# Mutational analysis of a minibinder against a bacterial SDR family oxidoreductase

A tryptophan, set in a loop just ahead of a β-strand, marks one end of the site on this bacterial SDR family oxidoreductase. Helices flank the strand, and arginine-bearing loops lie farther along. All structures were computed models of the complex, and all binding outcomes were predictions drawn from them, not measurements.

Target sequence: STGSRSGGIDIQTFLKVMDINVRVAVQITQALIGNMKSRGWGRIVNVCSRAIYGAIDRTAYSAAKSALVGCTRTWALELAQFGITSNAIAPGPIETELFHKTRPVGSEAEQRILSTIPMGRLGSPAEVASAIAFLLSPEASFITGVVLPVDGGGSLGGR

Starting binder, 64 residues: MLRIIEAKADDYSKVAEAIADFLAQFDLEDTDDDDDDDDDYSLQIILDANGRLFLGSTSSDDEQ

Computed backbone of the complex, before any changes:
Amino acid sequence: STGSRSGGIDIQTFLKVMDINVRVAVQITQALIGNMKSRGWGRIVNVCSRAIYGAIDRTAYSAAKSALVGCTRTWALELAQFGITSNAIAPGPIETELFHKTRPVGSEAEQRILSTIPMGRLGSPAEVASAIAFLLSPEASFITGVVLPVDGGGSLGGR
Amino acid sequence: MLRIIEAKADDYSKVAEAIADFLAQFDLEDTDDDDDDDDDYSLQIILDANGRLFLGSTSSDDEQ
């Protein structure tokens, strides 16, 4: 068996997930922010997840991705005076070789994922990249502190 | 493993293409009901005032 439920969480694993997702993002941002502040321009995009709304068996992951939302919003507020924006993207299921390694094309595993997406298909790396590129662009200068889903409608509950 | 890829980003379509190639390496959303072994990817993209595009990634297999 695998997966972690609330009663079975290994604290060392929890801390590692926080370290990989949150500490690393903070370190990279701190290392790069000086240039952006001195020049008065910059763009930060963190990759989050639907897990910010909760995911069974994913306590550490959900916590870490939610912490990134907190970082995103805090950086948006602190860095606005410098012309720097800070945003997050929450991609849905994206068609990559790695996605299909465990969910073969046409399989029941793939169909279960597709059934959760209102658009009825996986997104492409290019579709997610286009959203990120827009957020990085000069044209996105008034967008900061947002979490943008790119998921074919997959995160919309309504049921 | 922490990886930063610097690319001059003076063209919007070139920036999007670099990001797409980077993202194609990952399972960006683990939404299936399979048993997972805790693979996590930390992905961050930063563009600075010099036009340098930083593509950051780490995973549990790469972190030391």

The starting binder paired its second strand with the target strand, laid its helix against a target helix, and ran an acidic loop past the arginines. Each mutant was made from, and compared with, the working design, meaning the best binder so far. Residues belong to the binder unless assigned to the target.

Mutant 1. For Asp36→Lys with Phe54→Leu, predicted binding was unchanged. Loop position 36 made no steady contact with either charge. In the third strand, Leu54 kept the phenylalanine's contact with target Leu32 and added target Ile28, suggesting that this nonpolar patch did not require a ring. Neither mutation was kept.

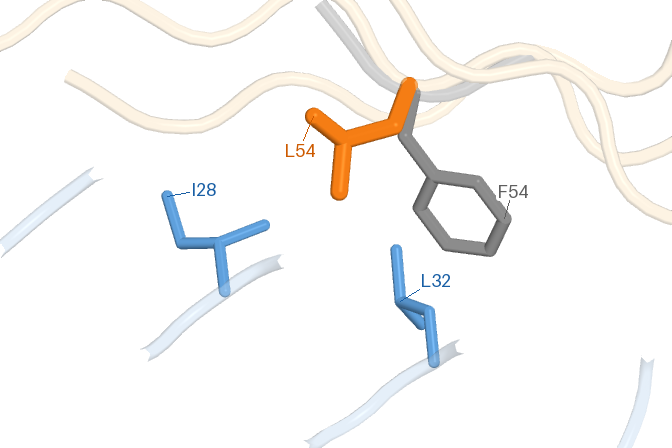
Phe54→Leu beside target Ile28 and Leu32, with the old side chain gray, the new one orange and target residues blue, as in all close-ups. Dashes in these pictures mark polar contacts in a single prediction; the description keeps to bonds found in a majority of the models.

Mutant 2. Carrying Asp39→Gly and Glu63→Asn, the binder was predicted to bind like the working design, which stayed in place. Loop position 39 went from grazing target Arg58 to grazing target Tyr61. Asn63 withdrew from both a contact with target Ile20 and a like-charge approach to target Asp19, effects that may have cancelled.

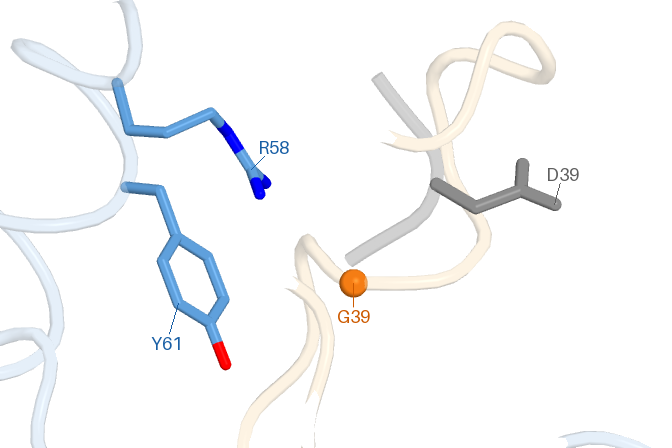
Asp39→Gly with target Arg58 and Tyr61.

Mutant 3. Ala16→Ser, Leu23→Ala and Leu47→Val lowered predicted potency and were discarded. In the helix, position 16 remained marginal, while Ala23 lost the leucine's packing against target Val128 and Ala129. Val47 preserved the strand's backbone hydrogen bond to target Arg43 and its contacts with target Trp41 and Leu136. Lost nonpolar bulk at 23 was a plausible cause, though it was not isolated.

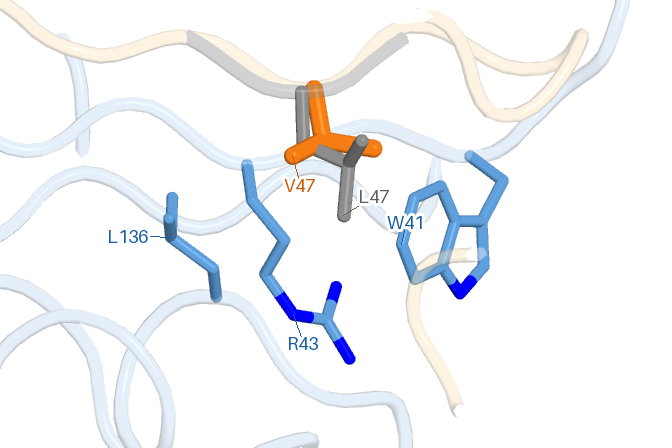
Leu47→Val with target Trp41, Arg43 and Leu136.

Mutant 4. The Ala49→Leu, Thr58→Tyr mutant looked like a step backward in the model and was dropped. Loop residue Leu49 added target Trp41 to its contact with target Arg39, and third-strand Tyr58 added target Ile28 to target Val24. Gln44 lost target Ile28, but otherwise the contacts did not explain the decline.

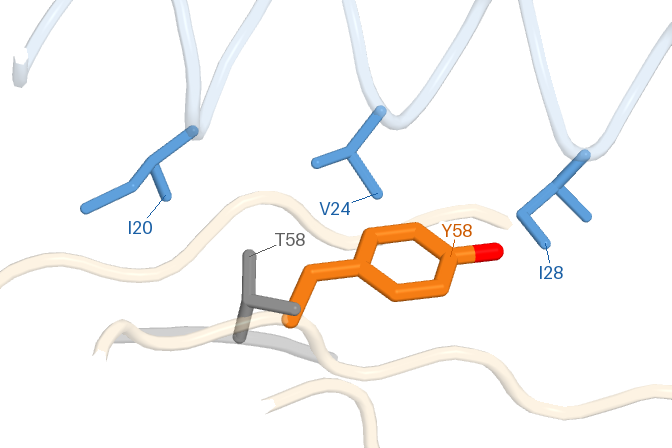
Thr58→Tyr with target Ile20, Val24 and Ile28.

Mutant 5. With Leu23→Pro, Phe26→Leu and Asp27→Leu, the binder was predicted to engage the target far less readily. Pro23 left target Val128 and Ala129, and position 26 lost its backbone hydrogen bond to target Thr96. Leu27 touched target Ile94, giving up target Leu98 and the salt bridge to target Arg103. Neighboring contacts also disappeared, so proline may have distorted the helix end and displaced the following loop. The set was rejected.

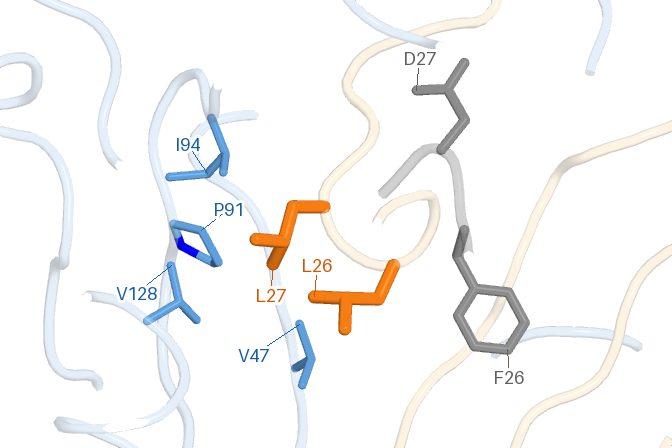
Asp27→Leu and Phe26→Leu, with the old binder laid onto the new pose, near target Val47, Pro91, Ile94 and Val128.

Mutant 6. The predicted outcome of Leu2→Tyr and Asp30→Ser was no change, and neither was kept. First-strand position 2 lost target Ile28. Ser30 gave up salt bridges to target Arg58 and Arg103 and only brushed the latter. These loop ion pairs may have been worth little, as is common where water competes for the charges.

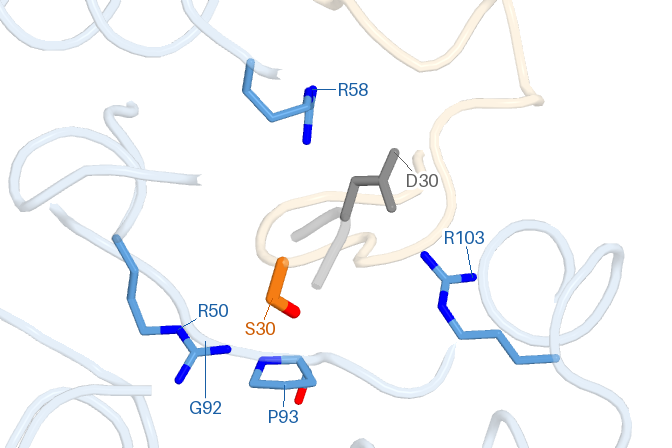
Asp30→Ser with target Arg50, Arg58, Gly92, Pro93 and Arg103.

Mutant 7. For Ile46→Tyr with Ala49→Pro, predicted binding improved. In the second strand, Tyr46 retained target Leu32, Met36 and Ile44, extended to target Ile28 and Thr29, and hydrogen-bonded to the side chain and backbone of that threonine, while Gln44 lost its bonds to target Thr29 and Asn46. Pro49 added target Asn35, Met36 and Trp41 to target Arg39. A ring with a polar tip appeared to suit this largely nonpolar groove, and proline may have steadied the turn, but their shares were not separable. This became the working design.

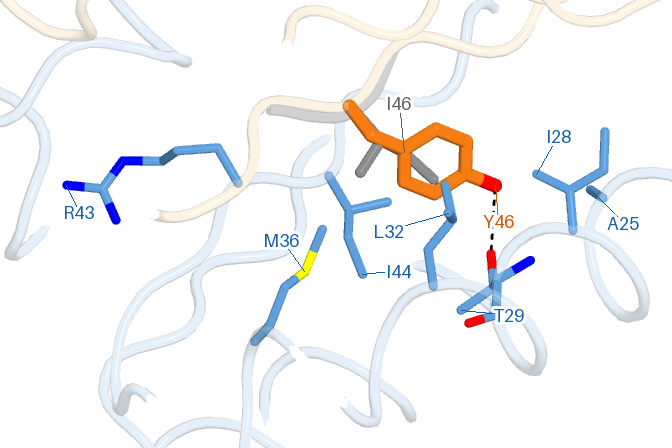
Ile46→Tyr among target Ala25, Ile28, Thr29, Leu32, Met36, Arg43 and Ile44.

Mutant 8. Carrying Asp10→Val and Tyr46→Phe, the binder was predicted to bind worse than the working design, so both were dropped. Loop position 10 lost only a faint contact with target Pro138, although its neighbor Ala9 left target Trp41 and Pro138. Phe46 packed against the same residues as tyrosine but could not hydrogen-bond to target Thr29, which Gln44 took back. This pointed to a role for the hydroxyl, without excluding an effect of Val10.

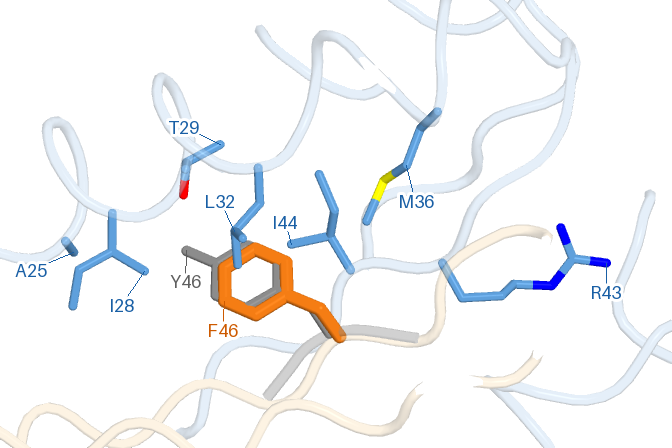
Tyr46→Phe among target Ala25, Ile28, Thr29, Leu32, Met36, Arg43 and Ile44.

Mutant 9. Thr31→Val and Glu63→Asp left predicted potency about equal and were not retained. Loop residue Val31 only skimmed target Arg50 and Arg58, much as threonine had skimmed the latter. The shorter Asp63 left target Lys16 and the like charge of target Asp19, again suggesting that the tail contributed little.

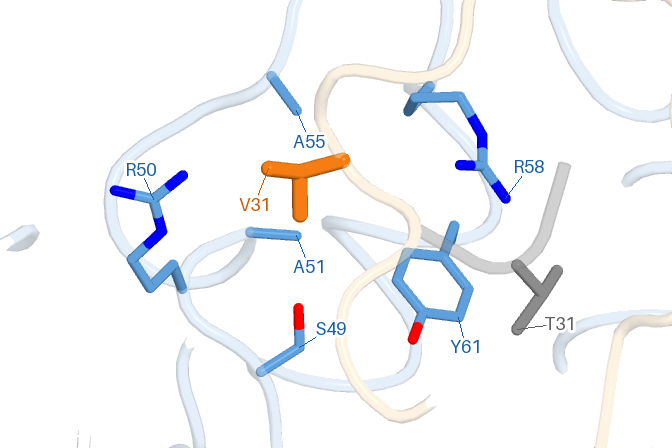
Thr31→Val, with the old binder laid onto the new pose, near target Ser49, Arg50, Ala51, Ala55, Arg58 and Tyr61.

Mutant 10. The Ala16→Arg, Asp33→Leu, Asn50→Asp mutant looked like an improvement in the model and became the working design. Where alanine had scarcely reached the target helix, Arg16 packed against target Ala129 and Ser130. Loop position 33 went from no steady contact to brushing target Arg103. Asp50 kept the hydrogen bond to target Asn35 and added a salt bridge to target Arg39. Longer reach and complementary charge were both plausible contributors.

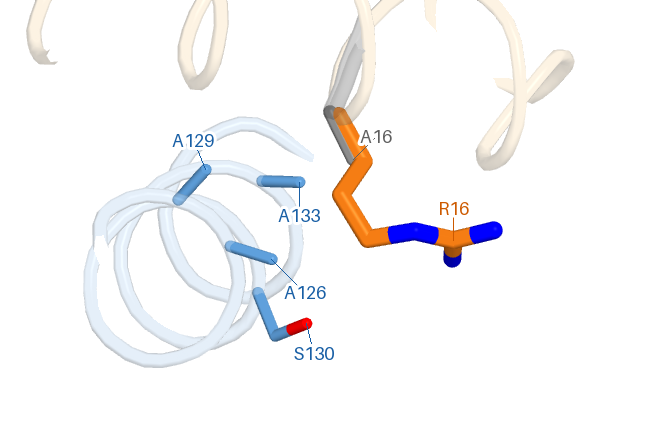
Ala16→Arg with target Ala126, Ala129, Ser130 and Ala133.

Mutant 11. With Glu29→Asp and Thr31→Val, the binder was predicted to engage the target as before, and neither was adopted. Asp29 preserved the salt bridge to target Arg50 and the backbone hydrogen bond to target Arg103. Val31 added target Ala51 to target Arg50 and Ala55. Charge and shape were largely conserved, which probably explained the tolerance.

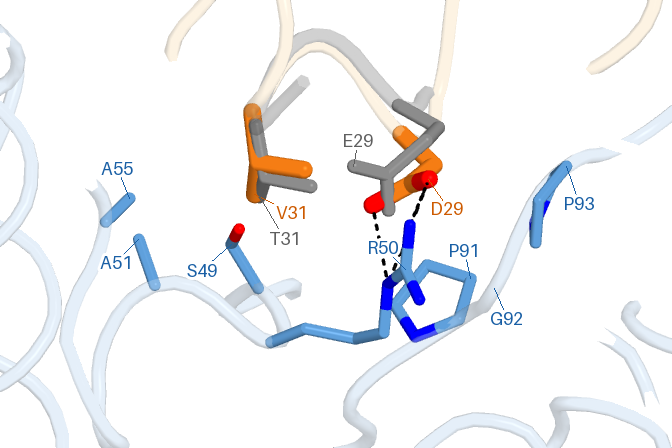
Glu29→Asp and Thr31→Val with target Ser49, Arg50, Ala51, Ala55, Pro91, Gly92 and Pro93.

Mutant 12. The predicted outcome of Leu28→Pro, Glu29→Asp and Tyr41→Pro was a loss, and the set was discarded. Pro28 replaced the leucine's packing against target Pro91 and Ile94 with scattered faint contacts. Pro41, at the start of the second strand, lost target Leu98. Asp29 still paired with target Arg50 and had just been tolerated, making the prolines the likelier cause.

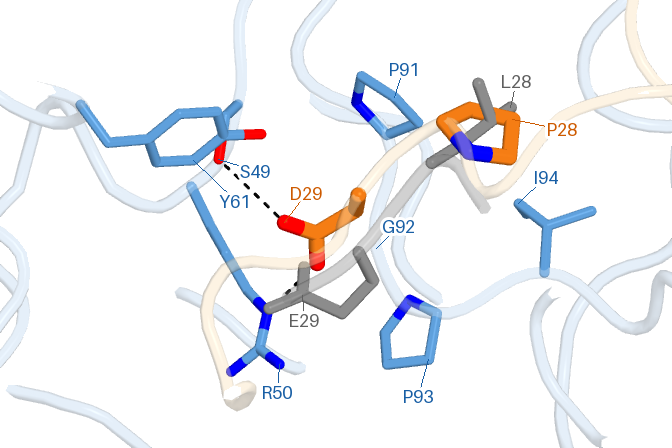
Glu29→Asp and Leu28→Pro with target Ser49, Arg50, Tyr61, Pro91, Gly92, Pro93 and Ile94.

Mutant 13. For Tyr12→Phe, Asp34→Pro and Tyr41→Pro, predicted binding weakened, and none was kept. Helix residue Phe12 advanced from grazing target Ala133 to packing against it and target Leu136, Ser137 and Pro138. Previously unengaged position 34 met target Ser1 and Thr2. Pro41 made a backbone hydrogen bond to target Lys65 but again lost target Leu98, while Ala9 again left target Trp41. The recurrence cast suspicion on Pro41.

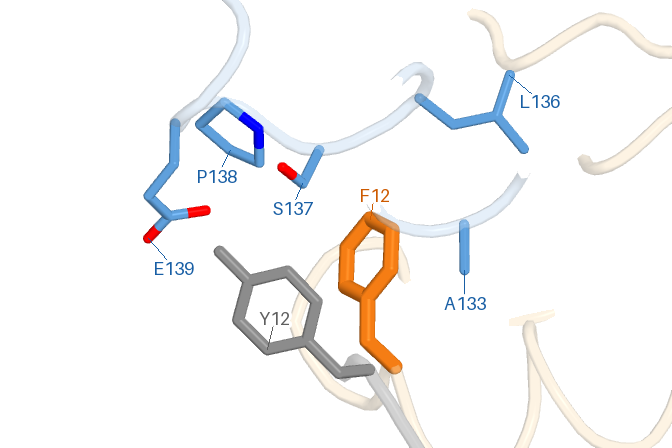
Tyr12→Phe with target Ala133, Leu136, Ser137, Pro138 and Glu139.

Mutant 14. Carrying Ala9→Leu, Tyr12→Glu and Ala20→Arg, the binder was predicted to bind worse, and the working design stood. Leu9 lost the alanine's contacts with target Trp41 and Pro138, and Glu12 made no steady contact. Helix residue Arg20 firmed up faint contacts with target Pro125 and Ala126. That gain apparently did not offset detachment near the tryptophan, where added bulk or charge may have fitted poorly.

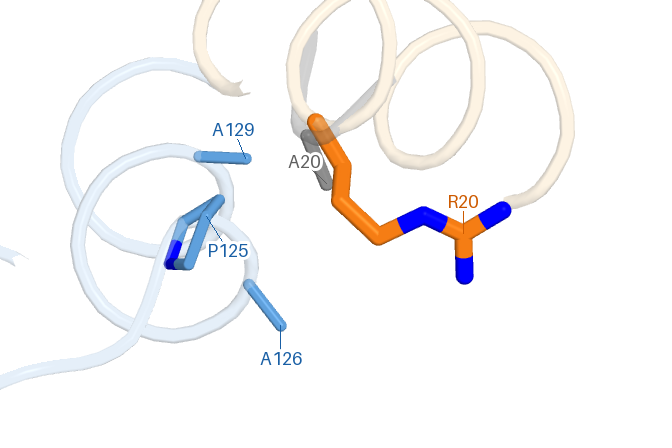
Ala20→Arg with target Pro125, Ala126 and Ala129.

Mutant 15. Val15→Gln and Tyr46→Arg reduced predicted potency and were rejected. In the helix, polar Gln15 loosened the valine's contact with target Ala133. Arg46 hydrogen-bonded to target Thr29, Asn46 and the backbone of target Val45, but no longer packed against target Thr29 or Met36. Hydrogen bonding alone may not have compensated for placing a charge in a mostly nonpolar groove.

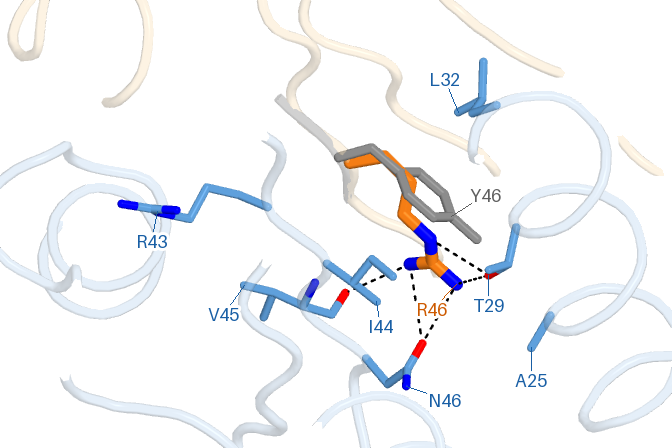
Tyr46→Arg among target Ala25, Thr29, Leu32, Arg43, Ile44, Val45 and Asn46.

Mutant 16. The Ile19→Val, Glu29→Asp mutant looked no different in predicted binding and was not adopted. Helix residue Val19 still covered target Ala129 and Ile132. Asp29 lost the backbone hydrogen bond to target Arg103 but held the salt bridge to target Arg50. Both shorter side chains evidently still reached their main partners.

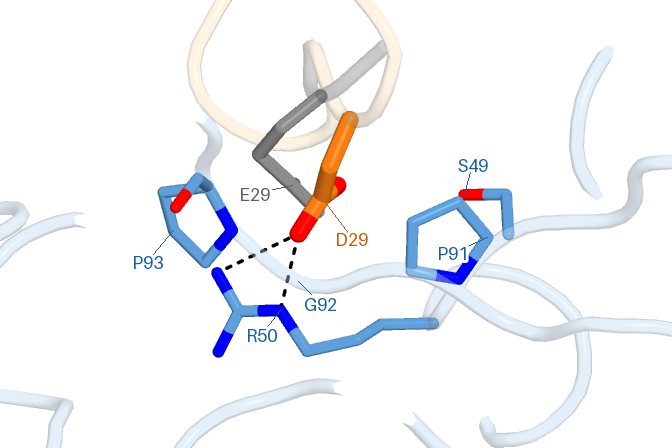
Glu29→Asp with target Ser49, Arg50, Pro91, Gly92 and Pro93.

The best design overall was mutant 10, which combined Ile46→Tyr and Ala49→Pro with Ala16→Arg, Asp33→Leu and Asn50→Asp. It was predicted to bind better than the starting binder, with a confidently modeled interface.

Final sequence: MLRIIEAKADDYSKVREAIADFLAQFDLEDTDLDDDDDDDYSLQIYLDPDGRLFLGSTSSDDEQ

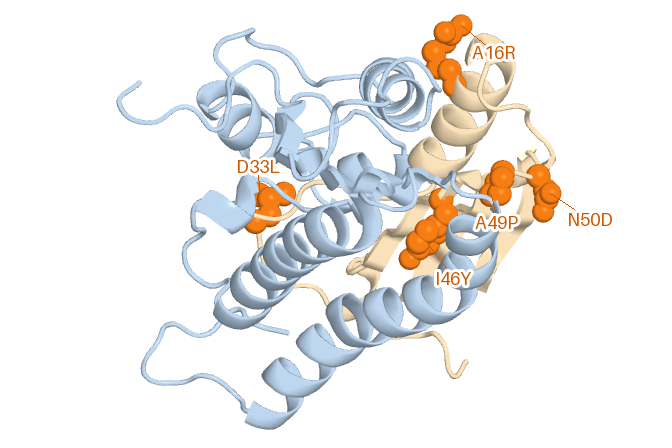
The whole final complex, with the target pale blue, the binder pale orange and side chains that differ from the start as orange spheres.

Taken together, the predictions favored a binder strand paired with the target through the backbone at positions 45 and 47, with aliphatic side chains facing target Trp41, Ile132 and Leu136. At 46 they favored tyrosine, which both packed against target Leu32 and Met36 and hydrogen-bonded to target Thr29. Proline at 49 and aspartate at 50 suited the surface around target Arg39. On the helix, they favored nonpolar residues at 15, 19 and 23 and the reach of arginine at 16. In the loop, the favored arrangement was leucine at 28 and acids at 27 and 29, facing target Arg103 and Arg50 respectively, with either acid serving at 29. Positions 30, 31, 36, 39 and 63 tolerated the changes tried.

The predictions disfavored mutants with proline at 23, 28 or 41, alanine at 23, phenylalanine or arginine at 46, leucine at 9 with glutamate at 12, or leucine at 49 with tyrosine at 58. Added contacts did not by themselves ensure better predicted binding. Because every mutant combined mutations, these preferences for single positions remained inferences.